# Pairing a minibinder with a DUF4440 domain-containing protein

A protein surface that mixes nonpolar and charged groups poses two problems at once: a partner must fit its shape, and must compensate any polar group that it takes out of water. The site on this DUF4440 domain-containing protein from Micrococcales is such a surface, built from helix, strand and loop residues. Its partner here is a 66-residue minibinder.

Target sequence: MTAITDDLPAQLIHQEHEGWDAVCRGDGGTFYHHAMTPDGVLIVEDGIIERDAAIAALEGQTWDSYTMSEHRIVRLGERAAVLVYRVIAHRASQVLERRMATTYTYVEGRWRVAAHQQTRIR

Starting binder: GLTNDEAAEKLARIAVIIRRRNLLDEEGVRQLVARLVARYARRNGMTPEENPGDLDYIRDKAVALA

Backbone model:
């Protein structure tokens, strides 16, 4: 196993991709059931959504495709980092374009999501 | 804990947020609320056998409020 900080951007970008891939397959709820911390939250303009509600929302949601870009890593320490990026996602005639911040913490040998924040671009 | 009315109001607020974000139609809202109620029941140890009618009440009211 590589050191926690070794290849950190690649690890977190890969994990974020795995999450989006799972959402596109309709498996987002199962993925984040394991990938979120017990007290994790989703933060949007209208409020804060607790882990269980966020997972419930993902269980009924799919996207056809997505593209991530403009990745940045903000290191908080050896066991915590924020992945910031832009996403464009498509579903039928709908387009979602947001800037995302996913706060990862390293627990029990894995990077897990403690918070995911979405900010409207348009 | 929450009363059934307080639970329905909390879940409805969550459903409104997600409805707006995900552009859910009426059926999508009903399905979302059903999932929210199921998770609420699990978290609070509620079952239809031990709490007859409570979960249906919460679901119906949350859908109506959303």
């Amino acid at each position: 196993m590589t050191a926690i900080t070794d290849d950190l951007p690649a690890q977190l970008i890969h994990q974020e991709h795995e999450g989006w891939d799972a959402v596109c397959r309709g498996d987002g709820g199962t993925f984040y059931h394991h990938a979120m911390t017990p007290d994790g939250v989703l933060i949007v303009e209208d409020g804060i959504i607790e882990r269980d509600a966020a997972i419930a929302a993902l269980e009924g949601q799919t996207w056809d495709s997505y593209t991530m870009s403009e990745h940045r890593i903000v290191r908080l320490g050896e066991r915590a980092a924020v992945l910031v990026y832009r996403v464009i996602a498509h579903r039928a005639s709908q387009v979602l374009e947001r800037r995302m911040a996913t706060t990862y913490t390293y627990v029990e040998g894995r990077w897990r999501v403690a918070a995911h924040q979405q900010t409207r671009i348009r | 804990g929450l009363t059934n009315d307080e639970a329905a109001e909390k879940l409805a607020r969550i459903a409104v947020i997600i409805r707006r974000r995900n552009l859910l139609d009426e059926e999508g809202v009903r399905q979302l609320v059903a999932r929210l109620v199921a998770r609420y029941a699990r978290r609070n140890g509620m079952t239809p056998e031990e709490n007859p009618g409570d979960l249906d009440y919460i679901r119906d009211k949350a859908v109506a409020l959303a």

All structures and binding effects described here are computed predictions, not measurements. Each candidate is made from the best design so far, called the reference, and is compared with it. The starting binder is the first reference, and all changes are to the binder.

## Candidate 1: L36N

L36N is predicted to diminish binding. In the reference, this leucine in the binder's second helix rests on target A53 and A56. Asparagine is similar in size but polar, and probably a poor partner for two methyl groups. The candidate cannot be placed reliably on the target, so its own contacts are unknown.

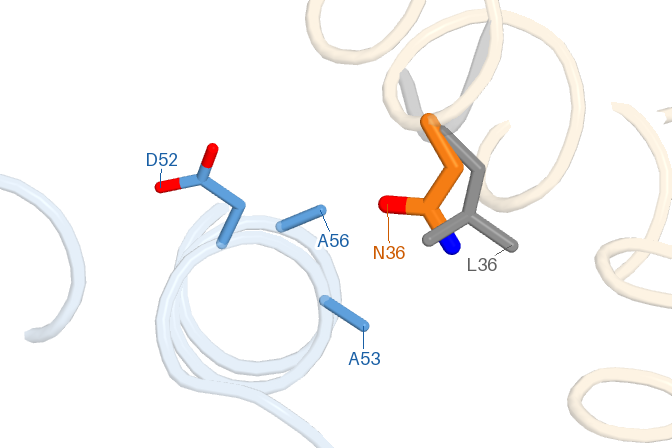
L36N, laid onto the reference pose near target D52, A53 and A56, with the old side chain gray, the new one orange and target residues blue. Throughout, dashed lines are the polar contacts of just the one model drawn; the description keeps to bonds found in a majority of the models.

## Candidate 2: K10G and L36V

With K10G and L36V, the design scores below the reference. Binder K10, in the first helix, only grazes target E50, while L36 covers the two alanines. No dependable pose emerges. Glycine may loosen the helix and valine may fall short of the alanines, but the effects cannot be separated.

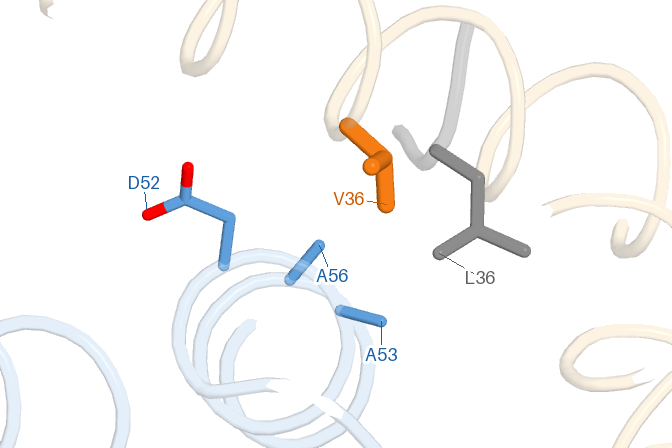
L36V beside target D52, A53 and A56.

## Candidate 3: R21L and L36Y

The pairing of R21L and L36Y underperforms in silico. The first change removes a positive charge from the first helix, close to target R98; the second puts a large ring where leucine meets target A53 and A56. Crowding by tyrosine could outweigh any electrostatic relief, although the candidate's placement is uncertain.

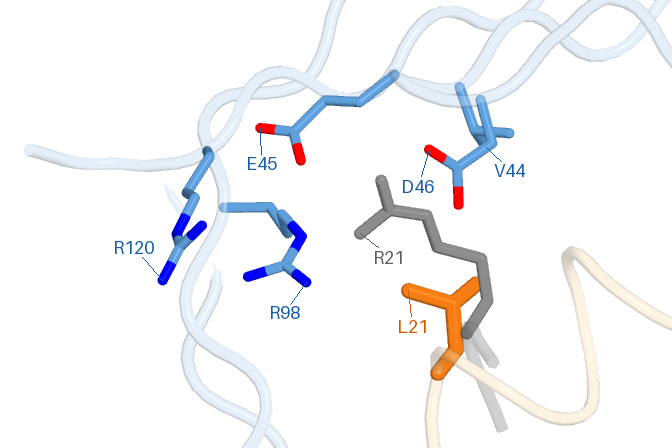
R21L near target V44, D46, R98 and R120.

## Candidate 4: I17R and I18L

Together, I17R and I18L are predicted to diminish binding. In the binder's first helix, I17 lies against target D46, and I18 against target I49 and A57. Arginine might seem a natural partner for aspartate, but there is no trustworthy pose to support that pairing. Lost nonpolar packing at position 17 is one possible explanation.

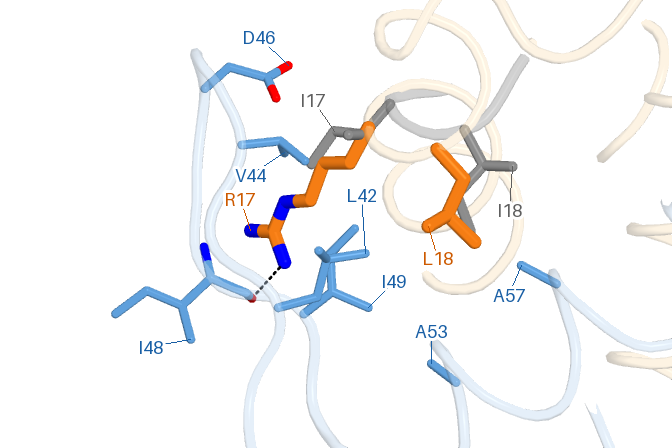
I17R and I18L with target D46, I49 and A57.

## Candidate 5: R39Q

R39Q scores level with the reference and is not kept. From the second helix, binder R39 touches target D52 and I55 and forms a salt bridge with E59. The glutamine's contacts are unresolved, but it cannot keep that ion pair, which suggests the charge contributes little.

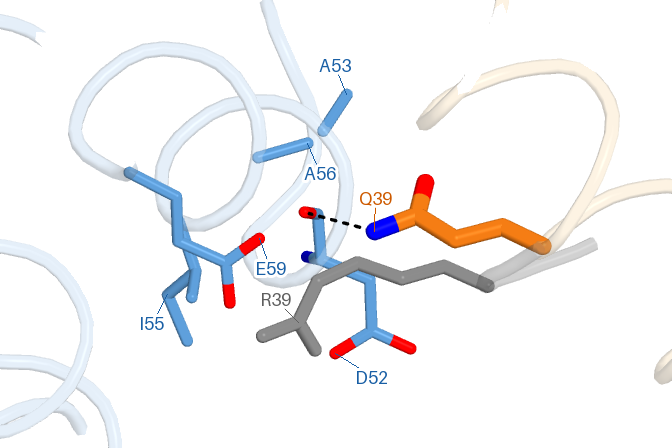
R39Q alongside target D52, I55 and E59.

## Candidate 6: N22M and R43P

Combining N22M with R43P leaves predicted binding about the same, so the reference stands. Binder N22, at the end of the first helix, has a hydrogen bond to target Q61 and a backbone hydrogen bond to R91. Binder R43, in the second helix, pairs with target E50. Both polar side chains are lost, and without a reliable pose it is unclear whether the effects are small or cancel.

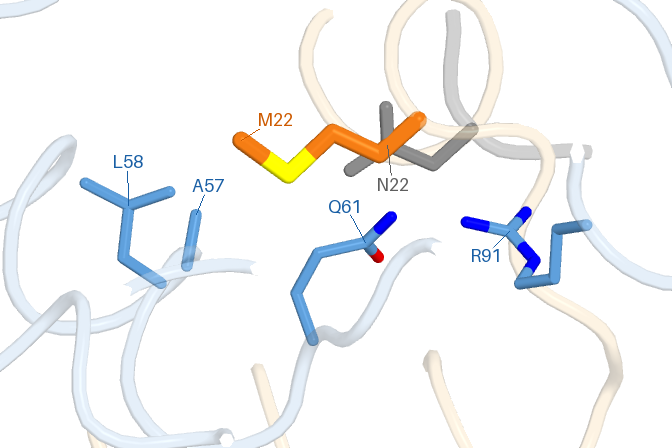
N22M near target A57, Q61 and R91.

## Candidate 7: I18L and R21A

I18L with R21A is predicted to boost binding greatly, and both changes are carried forward. Binder L18 retains the contact with target I49, though not A57. Binder A21 sits against target V44 and makes a backbone hydrogen bond to R98, where two positive charges previously stood close together.

The whole pose shifts. Binder I17 reaches target G47, R20 meets target D46, and N22 gains a backbone hydrogen bond to target Q94, while binder L23, R35 and R39 give up some contacts. Relief of repulsion and bulk at position 21 is a likely cause, although this pair does not isolate it.

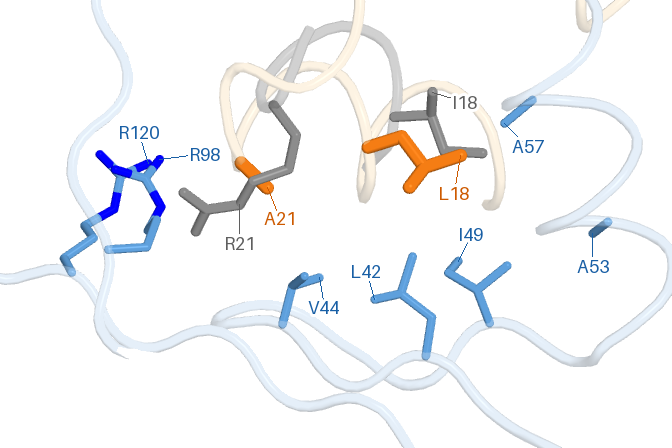
I18L and R21A against target V44, I49, A57 and R98.

## Candidate 8: I14L and L18P

The candidate bearing I14L and L18P scores far below the new reference. Both original residues project from the first helix onto target I49, and I14 also touches target A53. Proline lacks the amide hydrogen that a helix needs and may distort this segment, consistent with the absence of a well-defined pose.

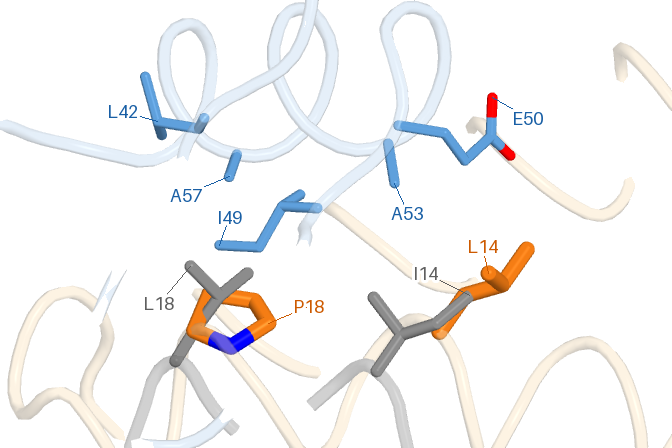
I14L and L18P near target I49, A53 and A57.

## Candidate 9: R20K

R20K makes no appreciable difference in silico, and arginine stays. At this first-helix position, lysine still lies against target D46, losing the salt bridge while a backbone hydrogen bond to target R120 appears. That particular ion pair seems dispensable.

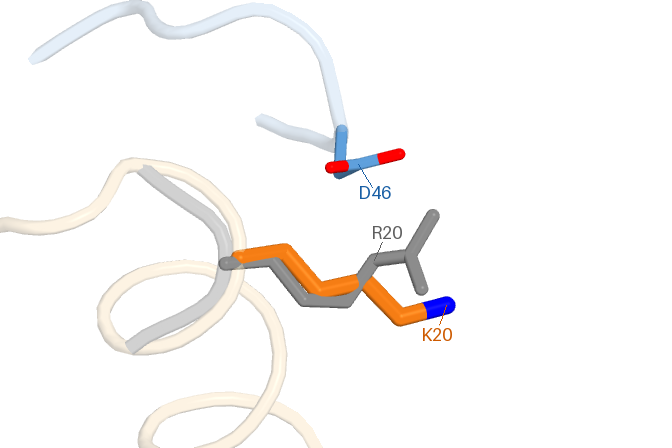
R20K next to target D46.

## Candidate 10: I17A and A21L

I17A and A21L together underperform the reference in silico. Binder A17 keeps target D46 but no longer reaches G47 or I49. Binder L21 adds target L42 and Q118 to its V44 contact, and other contacts around the interface come and go. The packing lost at 17 may outweigh these additions, or leucine may be too large at 21.

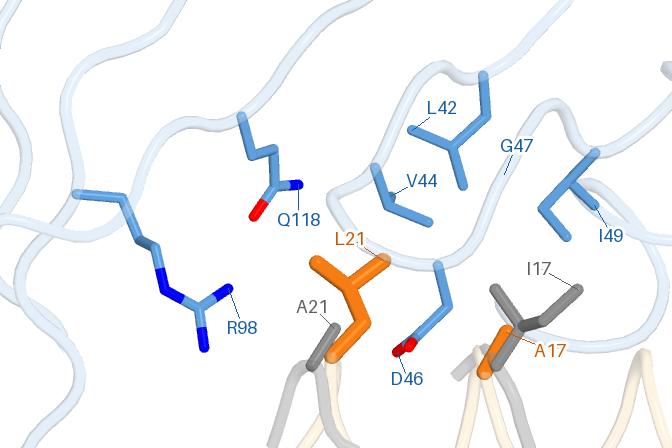
I17A and A21L among target L42, V44, D46, G47, I49 and Q118.

## Candidate 11: I14T and L18K

Introducing I14T and L18K is predicted to diminish binding sharply. Two hydrocarbon side chains that cover target I49 give way to a polar one and a charged one. The complex has no dependable geometry, but the cost of burying lysine against a nonpolar surface is a plausible reason.

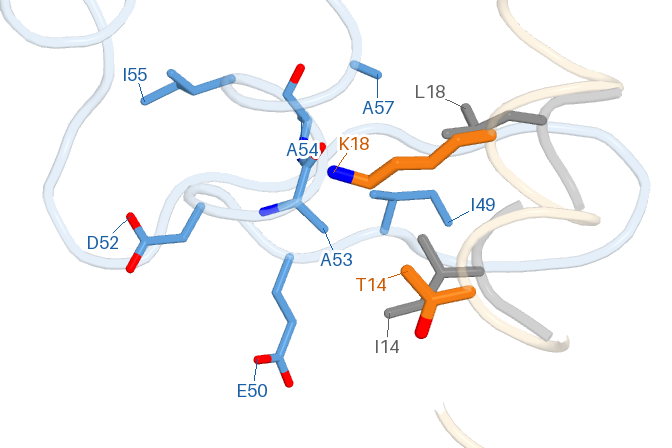
I14T and L18K, laid onto the reference pose near target I49, A53 and A57.

## Candidate 12: L18Y and L24W

L18Y plus L24W scores far below the reference. Binder Y18 touches target L42 and A57 as well as I49, and W24, in the loop after the first helix, adds target A57 and G60 to its Q61 contact. Meanwhile binder L32 leaves target A56, and R35 loses its bonds to target E59, which pairs with binder R39 instead. The two rings may make their contacts by displacing the second helix.

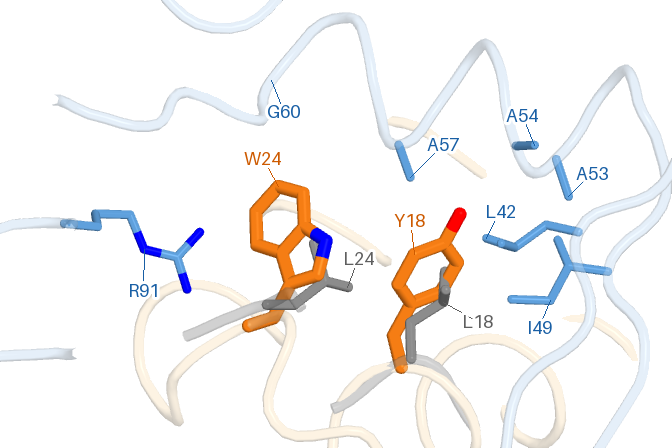
L18Y and L24W with target L42, I49, A57 and G60.

## Candidate 13: L23Y and R39Q

With L23Y and R39Q, the design outperforms the reference in silico by a wide margin and replaces it. In the binder's loop, L23 touches target Q118 and has a backbone hydrogen bond to R91. Y23 lies against target W63, Q94 and L96, with a backbone hydrogen bond to Q94 and a hydrogen bond to R98. Binder Q39 stays on target D52 and adds a hydrogen bond to its backbone.

Since R39Q alone is neutral in candidate 5, albeit in another background, tyrosine probably supplies most of the gain. Its ring can cover nonpolar surface while its hydroxyl engages a polar neighbor.

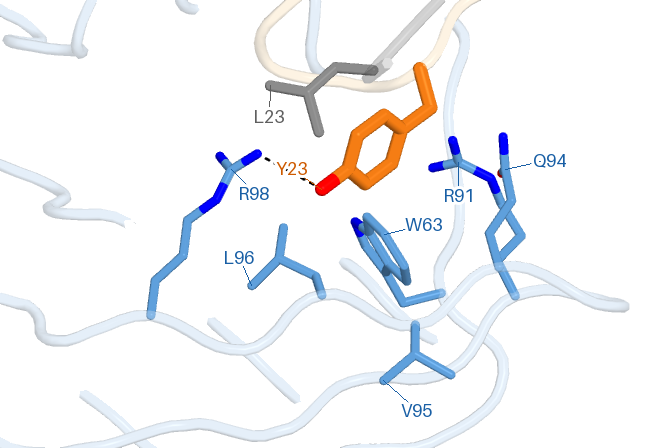
L23Y, with the old binder laid onto the new pose, among target W63, Q94, L96 and R98.

## Candidate 14: A21R

A21R is predicted to diminish binding severely. The arginine keeps the contact with target V44 and even hydrogen-bonds to Q118, but it brings positive charge back beside target R98. Binder Y23 loses its hydrogen bond to that residue, and I17 parts from target G47. This single change isolates position 21 and supports the view that removing arginine drives the gain in candidate 7.

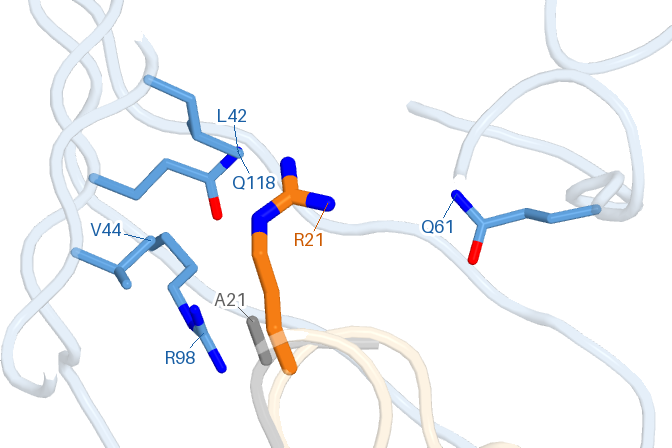
A21R near target V44, R98 and Q118.

## Candidate 15: N22F

N22F scores above the reference and is carried forward. Phenylalanine preserves the asparagine's contact with target Q61 and the backbone hydrogen bond to R91, and extends to target L42 and A57. The benefit probably comes from covering more nonpolar surface without sacrificing existing contacts.

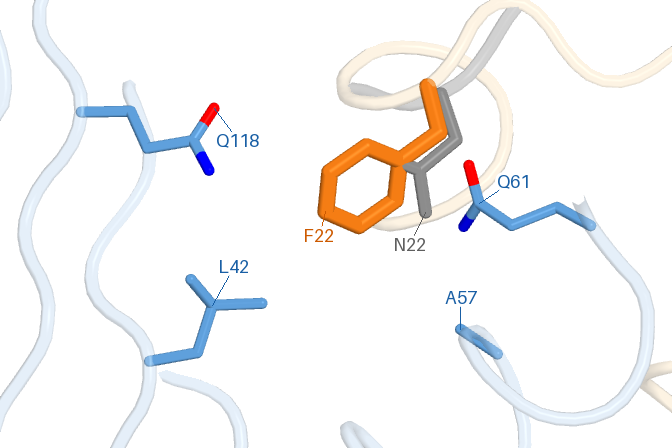
N22F beside target L42, A57 and Q61.

## Candidate 16: R20D

Predicted binding is essentially unchanged by R20D, which is not adopted. The salt bridge to target D46 gives way to two neighboring negative charges, while the backbone hydrogen bond to target R120 persists. The contacts do not explain this tolerance; perhaps water screens the charges here.

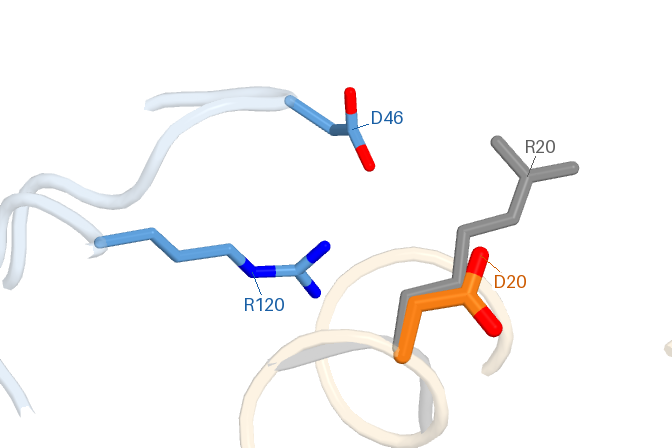
R20D with target D46 and R120.

## Candidate 17: I17M

I17M underperforms in silico, so isoleucine remains. Both side chains touch target D46, G47 and I49, and the contacts alone do not account for the difference. Branched isoleucine may fit more snugly than flexible methionine, which has more freedom to lose on binding.

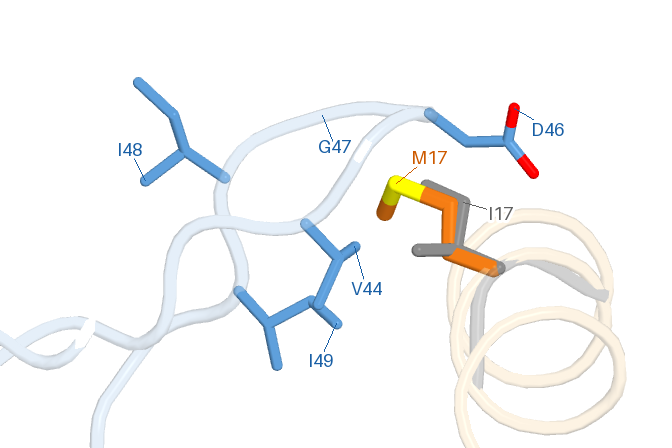
I17M against target D46, G47 and I49.

## The resulting design: I18L, R21A, N22F, L23Y and R39Q

The best design overall is candidate 15. It scores far above the starting binder, and its interface is predicted with confidence.

Final binder: GLTNDEAAEKLARIAVILRRAFYLDEEGVRQLVARLVAQYARRNGMTPEENPGDLDYIRDKAVALA

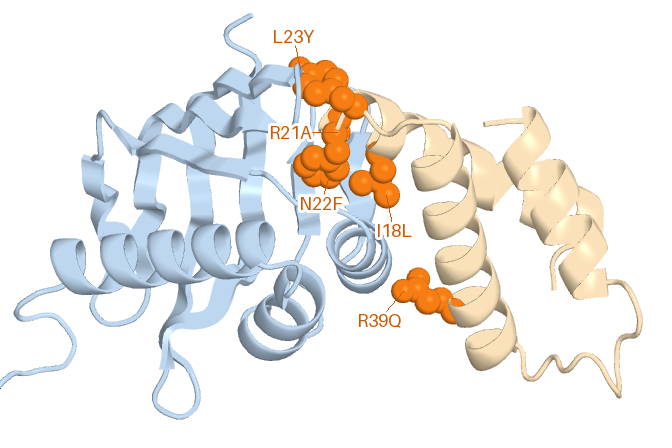
The whole final complex, with the target pale blue, the binder pale orange and the side chains that differ from the start as orange spheres.

## What this target wants from a binder

The predictions favor a largely nonpolar face along the binder's first helix and the loop that follows. Position 17 prefers isoleucine over target D46, G47 and I49, and position 18 suits an aliphatic residue such as leucine against target I49 and A57. Position 21 does best small and uncharged, beside target V44 and R98. Aromatic residues are favored next: phenylalanine at 22 to reach target L42 and A57, and tyrosine at 23 to lie on target Q94 and L96 while bonding to R98.

On the second helix, binder L32 and L36 cover the target's helical alanines, and every candidate that replaces L36 scores lower. Charge seems to matter little at binder positions 20 and 39, where salt bridges can be given up without a clear predicted cost.

The predictions argue most directly against arginine at 21, asparagine at 36 and methionine at 17. They also disfavor proline, lysine or tyrosine at 18, though each is seen only alongside another change. Added bulk is favored where it extends the packing and leaves the main neighboring interactions in place.